The target is a holo-[acyl-carrier-protein] synthase family protein from Christiangramia.

Target sequence: MIGNDIIDLSISLPTNKSEDFRFLKKVFSEEEIVLIKESENPEILLWQLWSMKEAAYKAHQRAFKLPRKLNPIAYRCSLNSDNKSGIVKVDHSRYSTTTEINANYIHSSIDAKEEVFQKIYFNISHSKKDLRRNISAGLSVDESFIKVYKNAEGLPCIHLKKEDKILPISLSHHGNFTAFIIPLINS

Starting minibinder sequence: MKQYEDFTPRQKELFDEFLSELFGIYNVDDEEEGYQEVLESFTEFVDIADEDEDILLFVDFKQ

This is the structural model for those sequences.
Amino acid sequence: MIGNDIIDLSISLPTNKSEDFRFLKKVFSEEEIVLIKESENPEILLWQLWSMKEAAYKAHQRAFKLPRKLNPIAYRCSLNSDNKSGIVKVDHSRYSTTTEINANYIHSSIDAKEEVFQKIYFNISHSKKDLRRNISAGLSVDESFIKVYKNAEGLPCIHLKKEDKILPISLSHHGNFTAFIIPLINS
Amino acid sequence: MKQYEDFTPRQKELFDEFLSELFGIYNVDDEEEGYQEVLESFTEFVDIADEDEDILLFVDFKQ
């Protein structure tokens, strides 16, 4: 299952949500709050855990065709000692994650068994044209025949009109960044 | 469910931006259904946010 989330640190870091007890209790378990507060950089760790929850939610919703629901506390995160790989548990499911952190963004994705095309790009406008162009480049198809839509379950999909082929896509936008993941096998 | 008219002026601004972004990214075959999905999502964001500016934190918590 695919899932990803991008966080623009220029937007998230100034919020100081690691010091906001109401937000913490609403979003994170007691174990996660301890992990955040004991971190060398609580704000970065908070947003890492948040992006892991969102990535896992997208994969979990797709796997079980769940209705949309905002319940971040149900997604319980843990990190390995490298602070890059982790696990998110929800219901009876477990999702392995990988997180990339740099000065500009945090990006978490669900570890895929299949080959994927993944891209993160700078995009102030978040236009359909820029999205189609980036998908076109990655799949080597004509952008004018790409349609990005949500299916009947509300899940993001790509229709390749010339091939008459449907591909899943995990799509995330935040601030000036867009990230997406497309499996290279039809699923 | 809340309607657009039930939102505060700031919430209406944020809703309009969220709606414009969603319809700017995705091809929406049924505009009424798309509008209702945005309305449900935004209502959840309003319900969980402590302040209107916190709604922006939840905009990217997508389906």

Every structure and binding outcome described here is a computational prediction rather than a measurement.

## Positions 29 and 58

What happens when the binder changes from D to E at position 29 and F to H at position 58? Predicted affinity decreases relative to the starting design, which remains the parent. In the parent, D29 pairs with target K147, and F58 in helix 3 nestles against target F23, W50 and L70. The mutant cannot be placed reliably. Polar histidine may suit that hydrophobic patch poorly, though either mutation could be responsible.

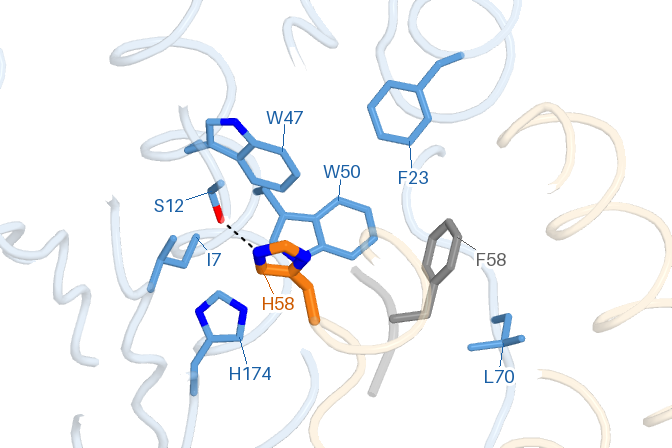
F to H at position 58 near target F23, W50 and L70, with the old side chain gray, the new one orange and target residues blue. Here and below, any dashes link polar atoms that lie close in one sampled model; the description keeps to bonds found in a majority of the models.

## Positions 44 and 61

How does the binder fare with E to Q at position 44 and F to K at position 61? It scores below the parent. E44 forms a salt bridge with target R68, while F61 lies against target W50, E54, Y57 and L70. No dependable arrangement emerges for the mutant, but putting a charge on that largely nonpolar surface is a plausible cost.

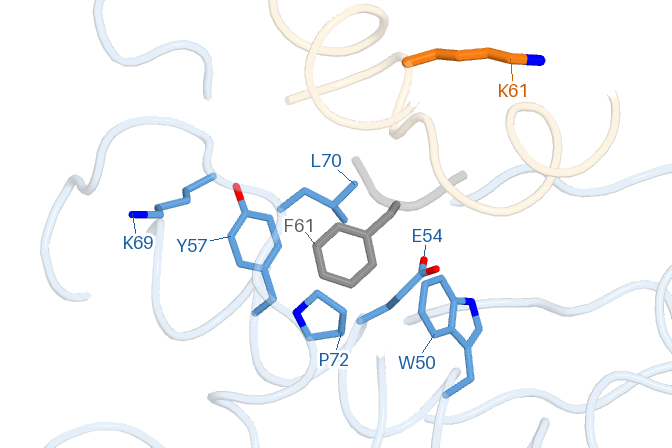
F to K at position 61, overlaid on the parent's pose, near target W50, Y57 and L70.

## Positions 44 and 62

What if E to Q at position 44 comes with K to F at position 62? Predicted affinity increases greatly, and this mutant becomes the parent. Q44 trades the salt bridge for hydrogen bonds to the backbone of target R68 and L70. Where K62 only grazed target H173, F62 rests against target Y57, R68, K69 and L70. Either mutation may contribute, and the result casts suspicion on the previous mutant's lysine at position 61.

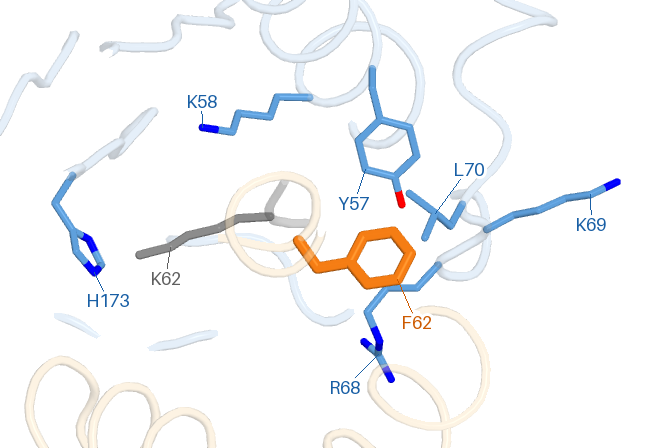
K to F at position 62, with target Y57, R68, K69 and L70.

## Position 44

What does Q to M at position 44 do? It is predicted to be highly damaging, and the parent stays. The mutant's placement is uncertain. Methionine is similar in size to glutamine but lacks its amide, which suggests that the hydrogen bonds to the target backbone matter.

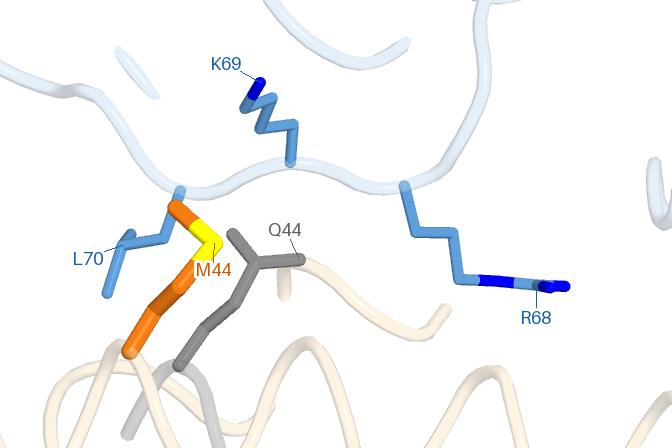
Q to M at position 44, beside target R68, K69 and L70.

## Positions 27 and 45

Where do N to D at position 27 and F to A at position 45 leave the design? This mutant outperforms the parent in silico and replaces it. Loop residue D27 keeps the backbone pairing with target V148 and adds salt bridges to target K128 and R132. A45 gives up most of phenylalanine's contact with target L70. The new charge pairing is the likelier benefit, although neither mutation is tested alone.

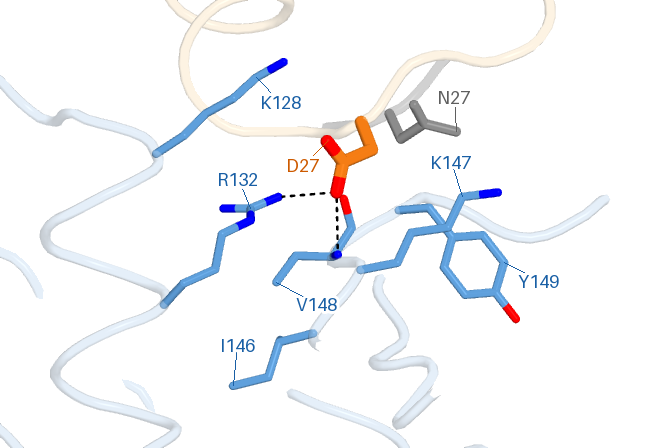
N to D at position 27, with target K128, R132, K147 and V148.

## Histidine at position 26

How does Y to H at position 26 compare? It scores far below the parent and is dropped. Y26 spreads across target V148, Y149, K150, P156 and L171, all in strands. The smaller, more polar histidine reaches only V148 and K150, and the binder's neighboring D27 loses its salt bridge to target R132. Tyrosine therefore seems to steady this loop.

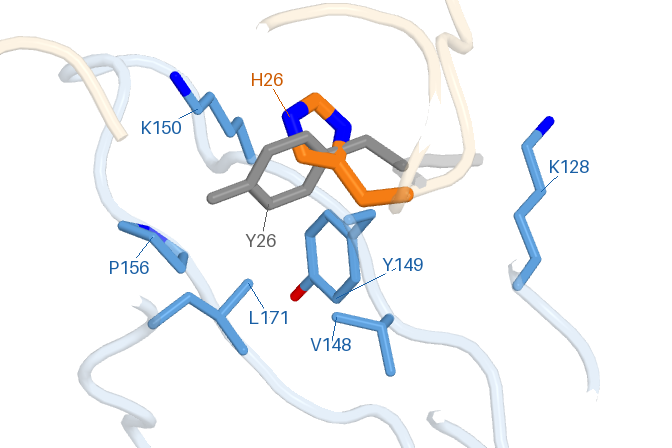
Y to H at position 26, with target V148, K150, P156 and L171.

## Tryptophan at position 26

What about a larger ring, with Y to W at position 26? Predicted affinity decreases, so tyrosine stays. Tryptophan touches the same target residues and keeps the backbone hydrogen bond to target K128, so the contacts do not explain the loss.

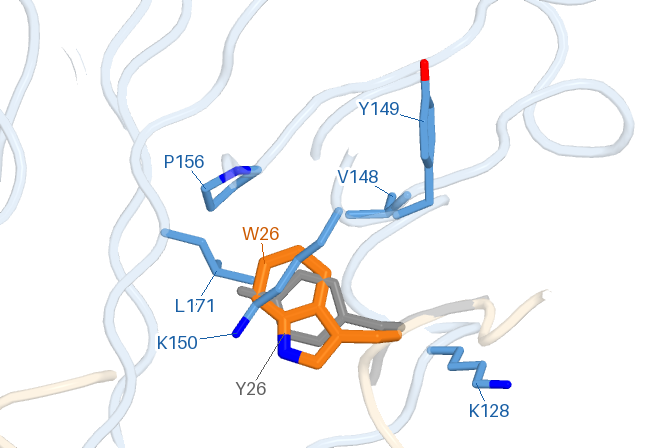
Y to W at position 26, with target K128, V148, Y149 and K150.

## Position 40

Does E to D at position 40 make a difference? It is predicted to be neutral, and the parent is kept. Either acid reaches from helix 2 to form a salt bridge with target R68, so length appears to matter little.

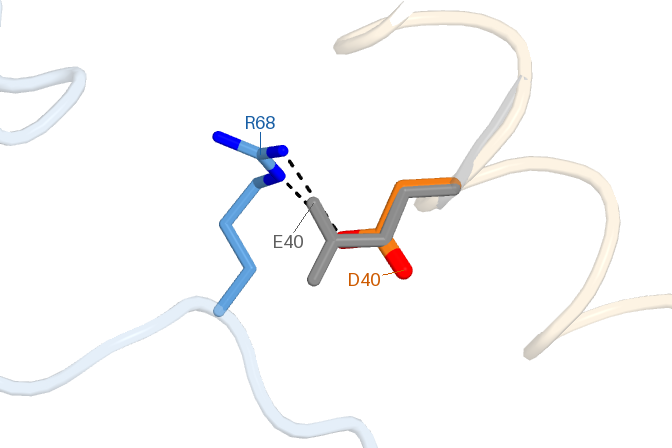
E to D at position 40, beside target R68.

## Positions 48 and 62

What follows from I to E at position 48 and F to E at position 62? The mutant underperforms badly in silico and is set aside. E48 gains a salt bridge to target K69 but loses the contacts with target L70 and K26. E62 leaves the patch that phenylalanine covered. The new charge pair apparently cannot repay the lost packing, though each mutation's share is unknown.

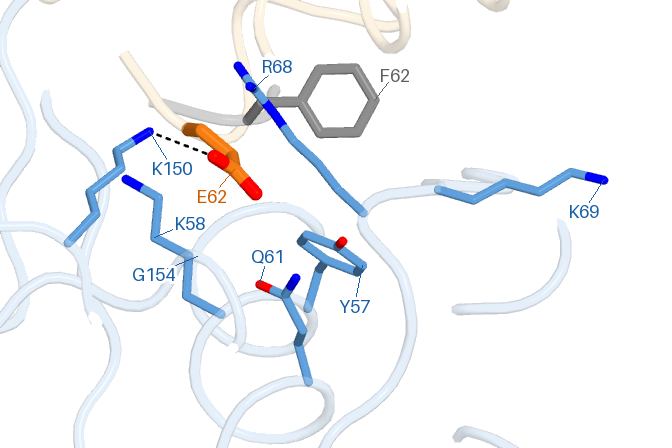
F to E at position 62, with target Y57, K58, R68 and K69.

## Positions 25 and 45

How do I to D at position 25 and A to V at position 45 play out? Predicted affinity decreases sharply, and neither is kept. I25 in helix 1 lies against target H126 and H173, with a backbone hydrogen bond to target R132, whereas D25 meets only target K128. V45 restores packing with target L70, so losing the nonpolar isoleucine is the more probable cause.

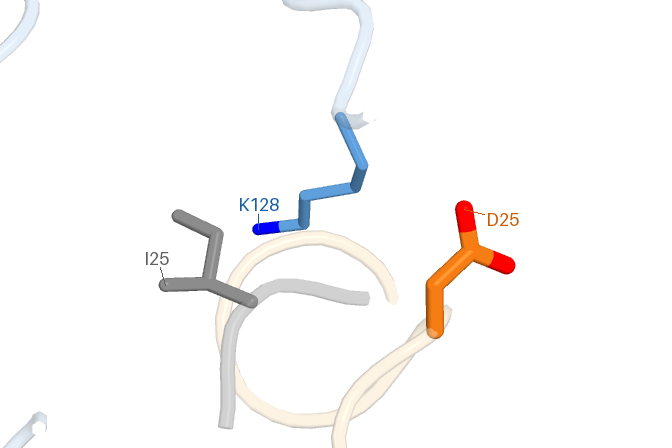
I to D at position 25 near target K128, with the parent overlaid on the mutant's pose.

## Position 41

What is the effect of S to T at position 41? It is predicted to be tolerated, with no clear gain, and serine stays. Both side chains merely brush target R68, probably leaving the extra methyl group little to do.

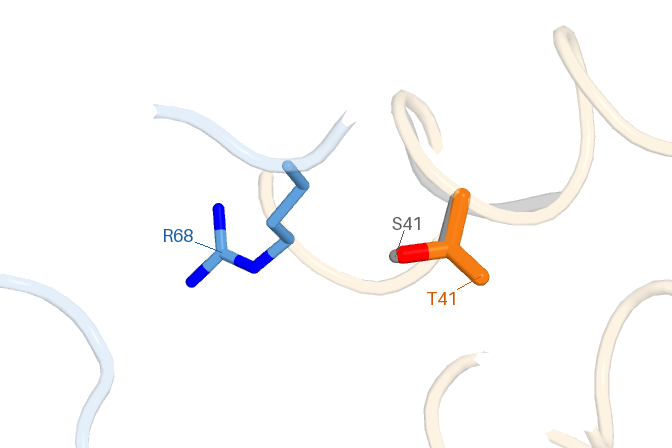
S to T at position 41, beside target R68.

## Position 50

Does D to E at position 50 change anything? The mutant scores about level with the parent, which is retained. Both acids pair with target R22 and K26, and glutamate's added packing against K26 brings no evident advantage.

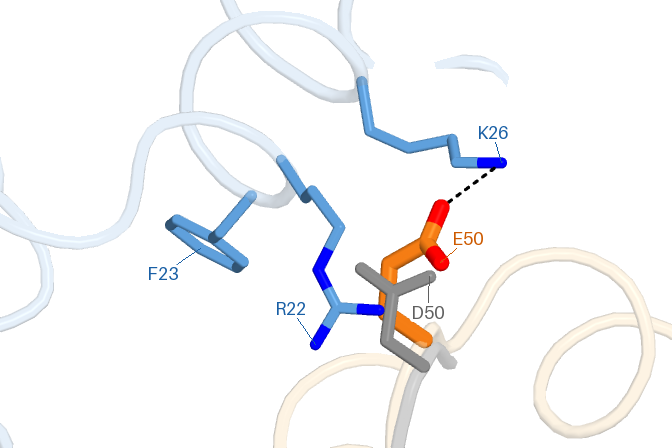
D to E at position 50, with target R22, F23 and K26.

## Positions 57 and 63

What comes of L to F at position 57 and Q to F at position 63? The pair is predicted to be strongly deleterious and is discarded. L57 fits against target F23, W47 and W50, while F57 keeps W47 but otherwise meets target T15 and K17. Binder residue 63 retains its backbone hydrogen bond to target K58. The ring may be too bulky at position 57, although a cost at 63 is also possible.

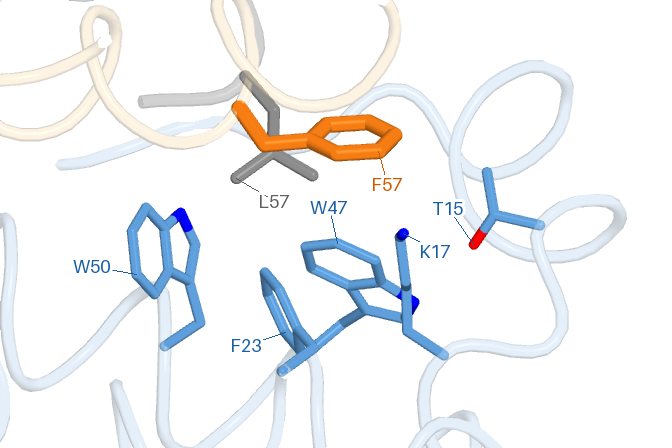
L to F at position 57, with target T15, K17, F23, W47 and W50.

## Positions 26 and 49

What if Y to W at position 26 is combined with A to K at position 49? The mutant scores far below the parent, which stands. W26 now misses target Y149, and residue 49 hardly reaches target K26 in either form. The drop exceeds that for tryptophan alone, suggesting that lysine adds a cost here, perhaps by bringing positive charge near a basic surface.

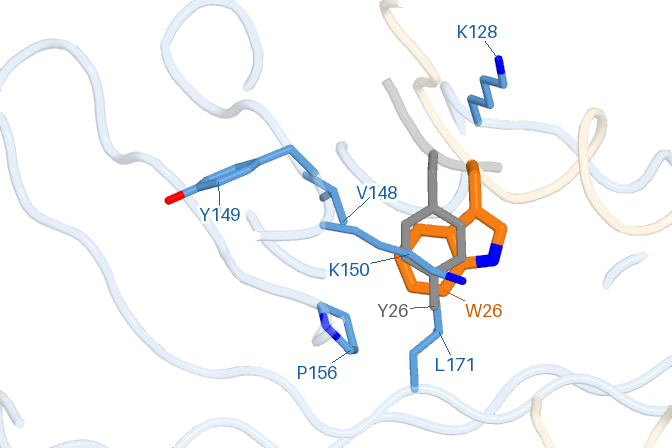
Y to W at position 26, with target V148, Y149, P156 and L171.

## Positions 26 and 37

How does the binder respond to Y to R at position 26 and E to Y at position 37? It underperforms in silico, so both are dropped. R26 leaves tyrosine's site for target H173, and binder D27 loses its backbone pairing with target V148. Y37 still touches target R68 but lacks glutamate's salt bridges to target R68 and K150. Either loss could matter, and the contacts do not show why the penalty is milder than with histidine at position 26.

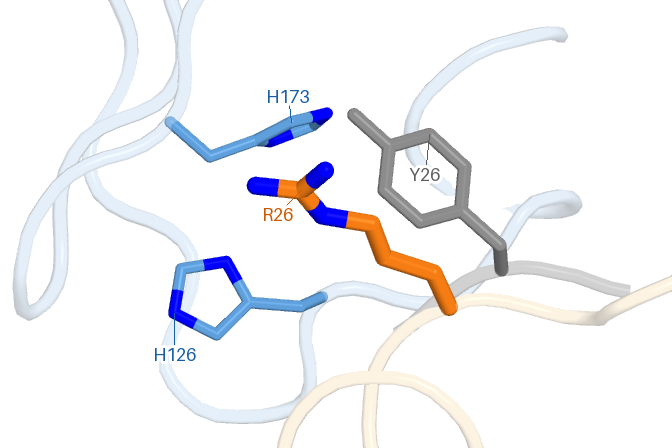
Y to R at position 26 near target H126 and H173, with the parent overlaid on the mutant's pose.

## Positions 27 and 60

What do D to Y at position 27 and D to Y at position 60 bring? Predicted affinity decreases steeply, leaving the parent in place. Y27 contacts target K128, L131 and V148 but forfeits aspartate's salt bridges and hydrogen bonds, and binder Y26 slips off target V148 and Y149. Y60 leans on target H174, which D60 scarcely reached. Disruption of the loop seems the likelier cause.

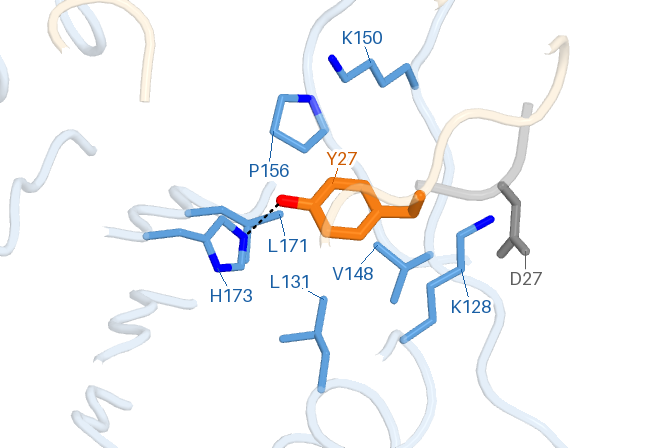
D to Y at position 27, with target K128, L131 and V148.

## Position 60

How does D to S at position 60 fare? It is predicted to be beneficial, and the mutant becomes the parent. D60 makes only glancing contact with target E54 and H174, whereas S60 hydrogen bonds to E54. A small hydroxyl donor probably suits that acidic neighbor better than another negative charge does.

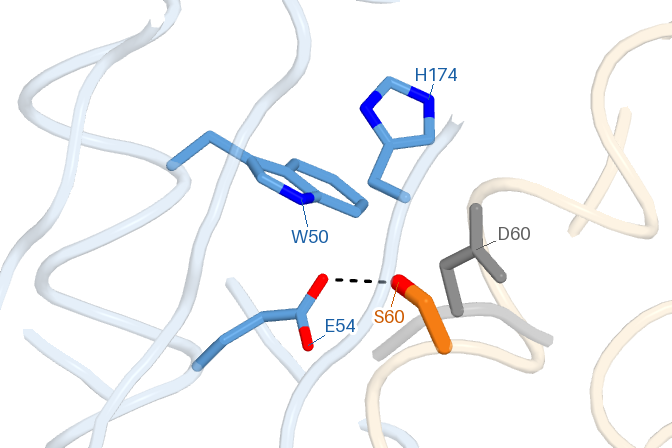
D to S at position 60, with target W50, E54 and H174.

## What the predictions favor

The best design overall is this last mutant, which scores far above the start. It carries N to D at position 27, E to Q at position 44, F to A at position 45, D to S at position 60 and K to F at position 62.

Final sequence: MKQYEDFTPRQKELFDEFLSELFGIYDVDDEEEGYQEVLESFTQAVDIADEDEDILLFVSFFQ

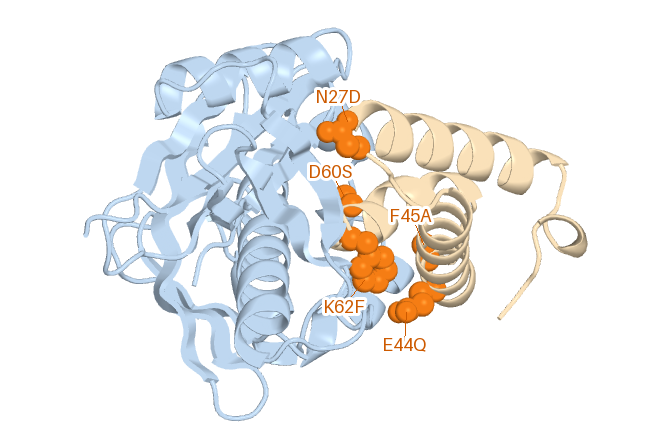
The final complex, with the target pale blue, the binder pale orange and side chains that differ from the start as orange spheres.

The predictions favor a hydrophobic face on the binder's helix 3, with L57, F58, F61 and F62 covering target F23, W47, W50, Y57 and L70, supported by isoleucines at positions 25 and 48. Evidence for these positions comes from paired mutations. Single mutations argue more directly for tyrosine at 26 against the target's strands, glutamine at 44 to bond with its backbone, and serine at 60 beside target E54.

Acidic side chains appear to suit binder positions 27, 37, 40 and 50, which face the target's lysines and arginines. Either acid serves at 40 and 50, position 41 accepts serine or threonine, and position 45 can be small. The predictions weigh against charged or polar replacements at the hydrophobic anchors, extra bulk at 57, lysine at 49, and changes that disturb the loop at Y26 and D27.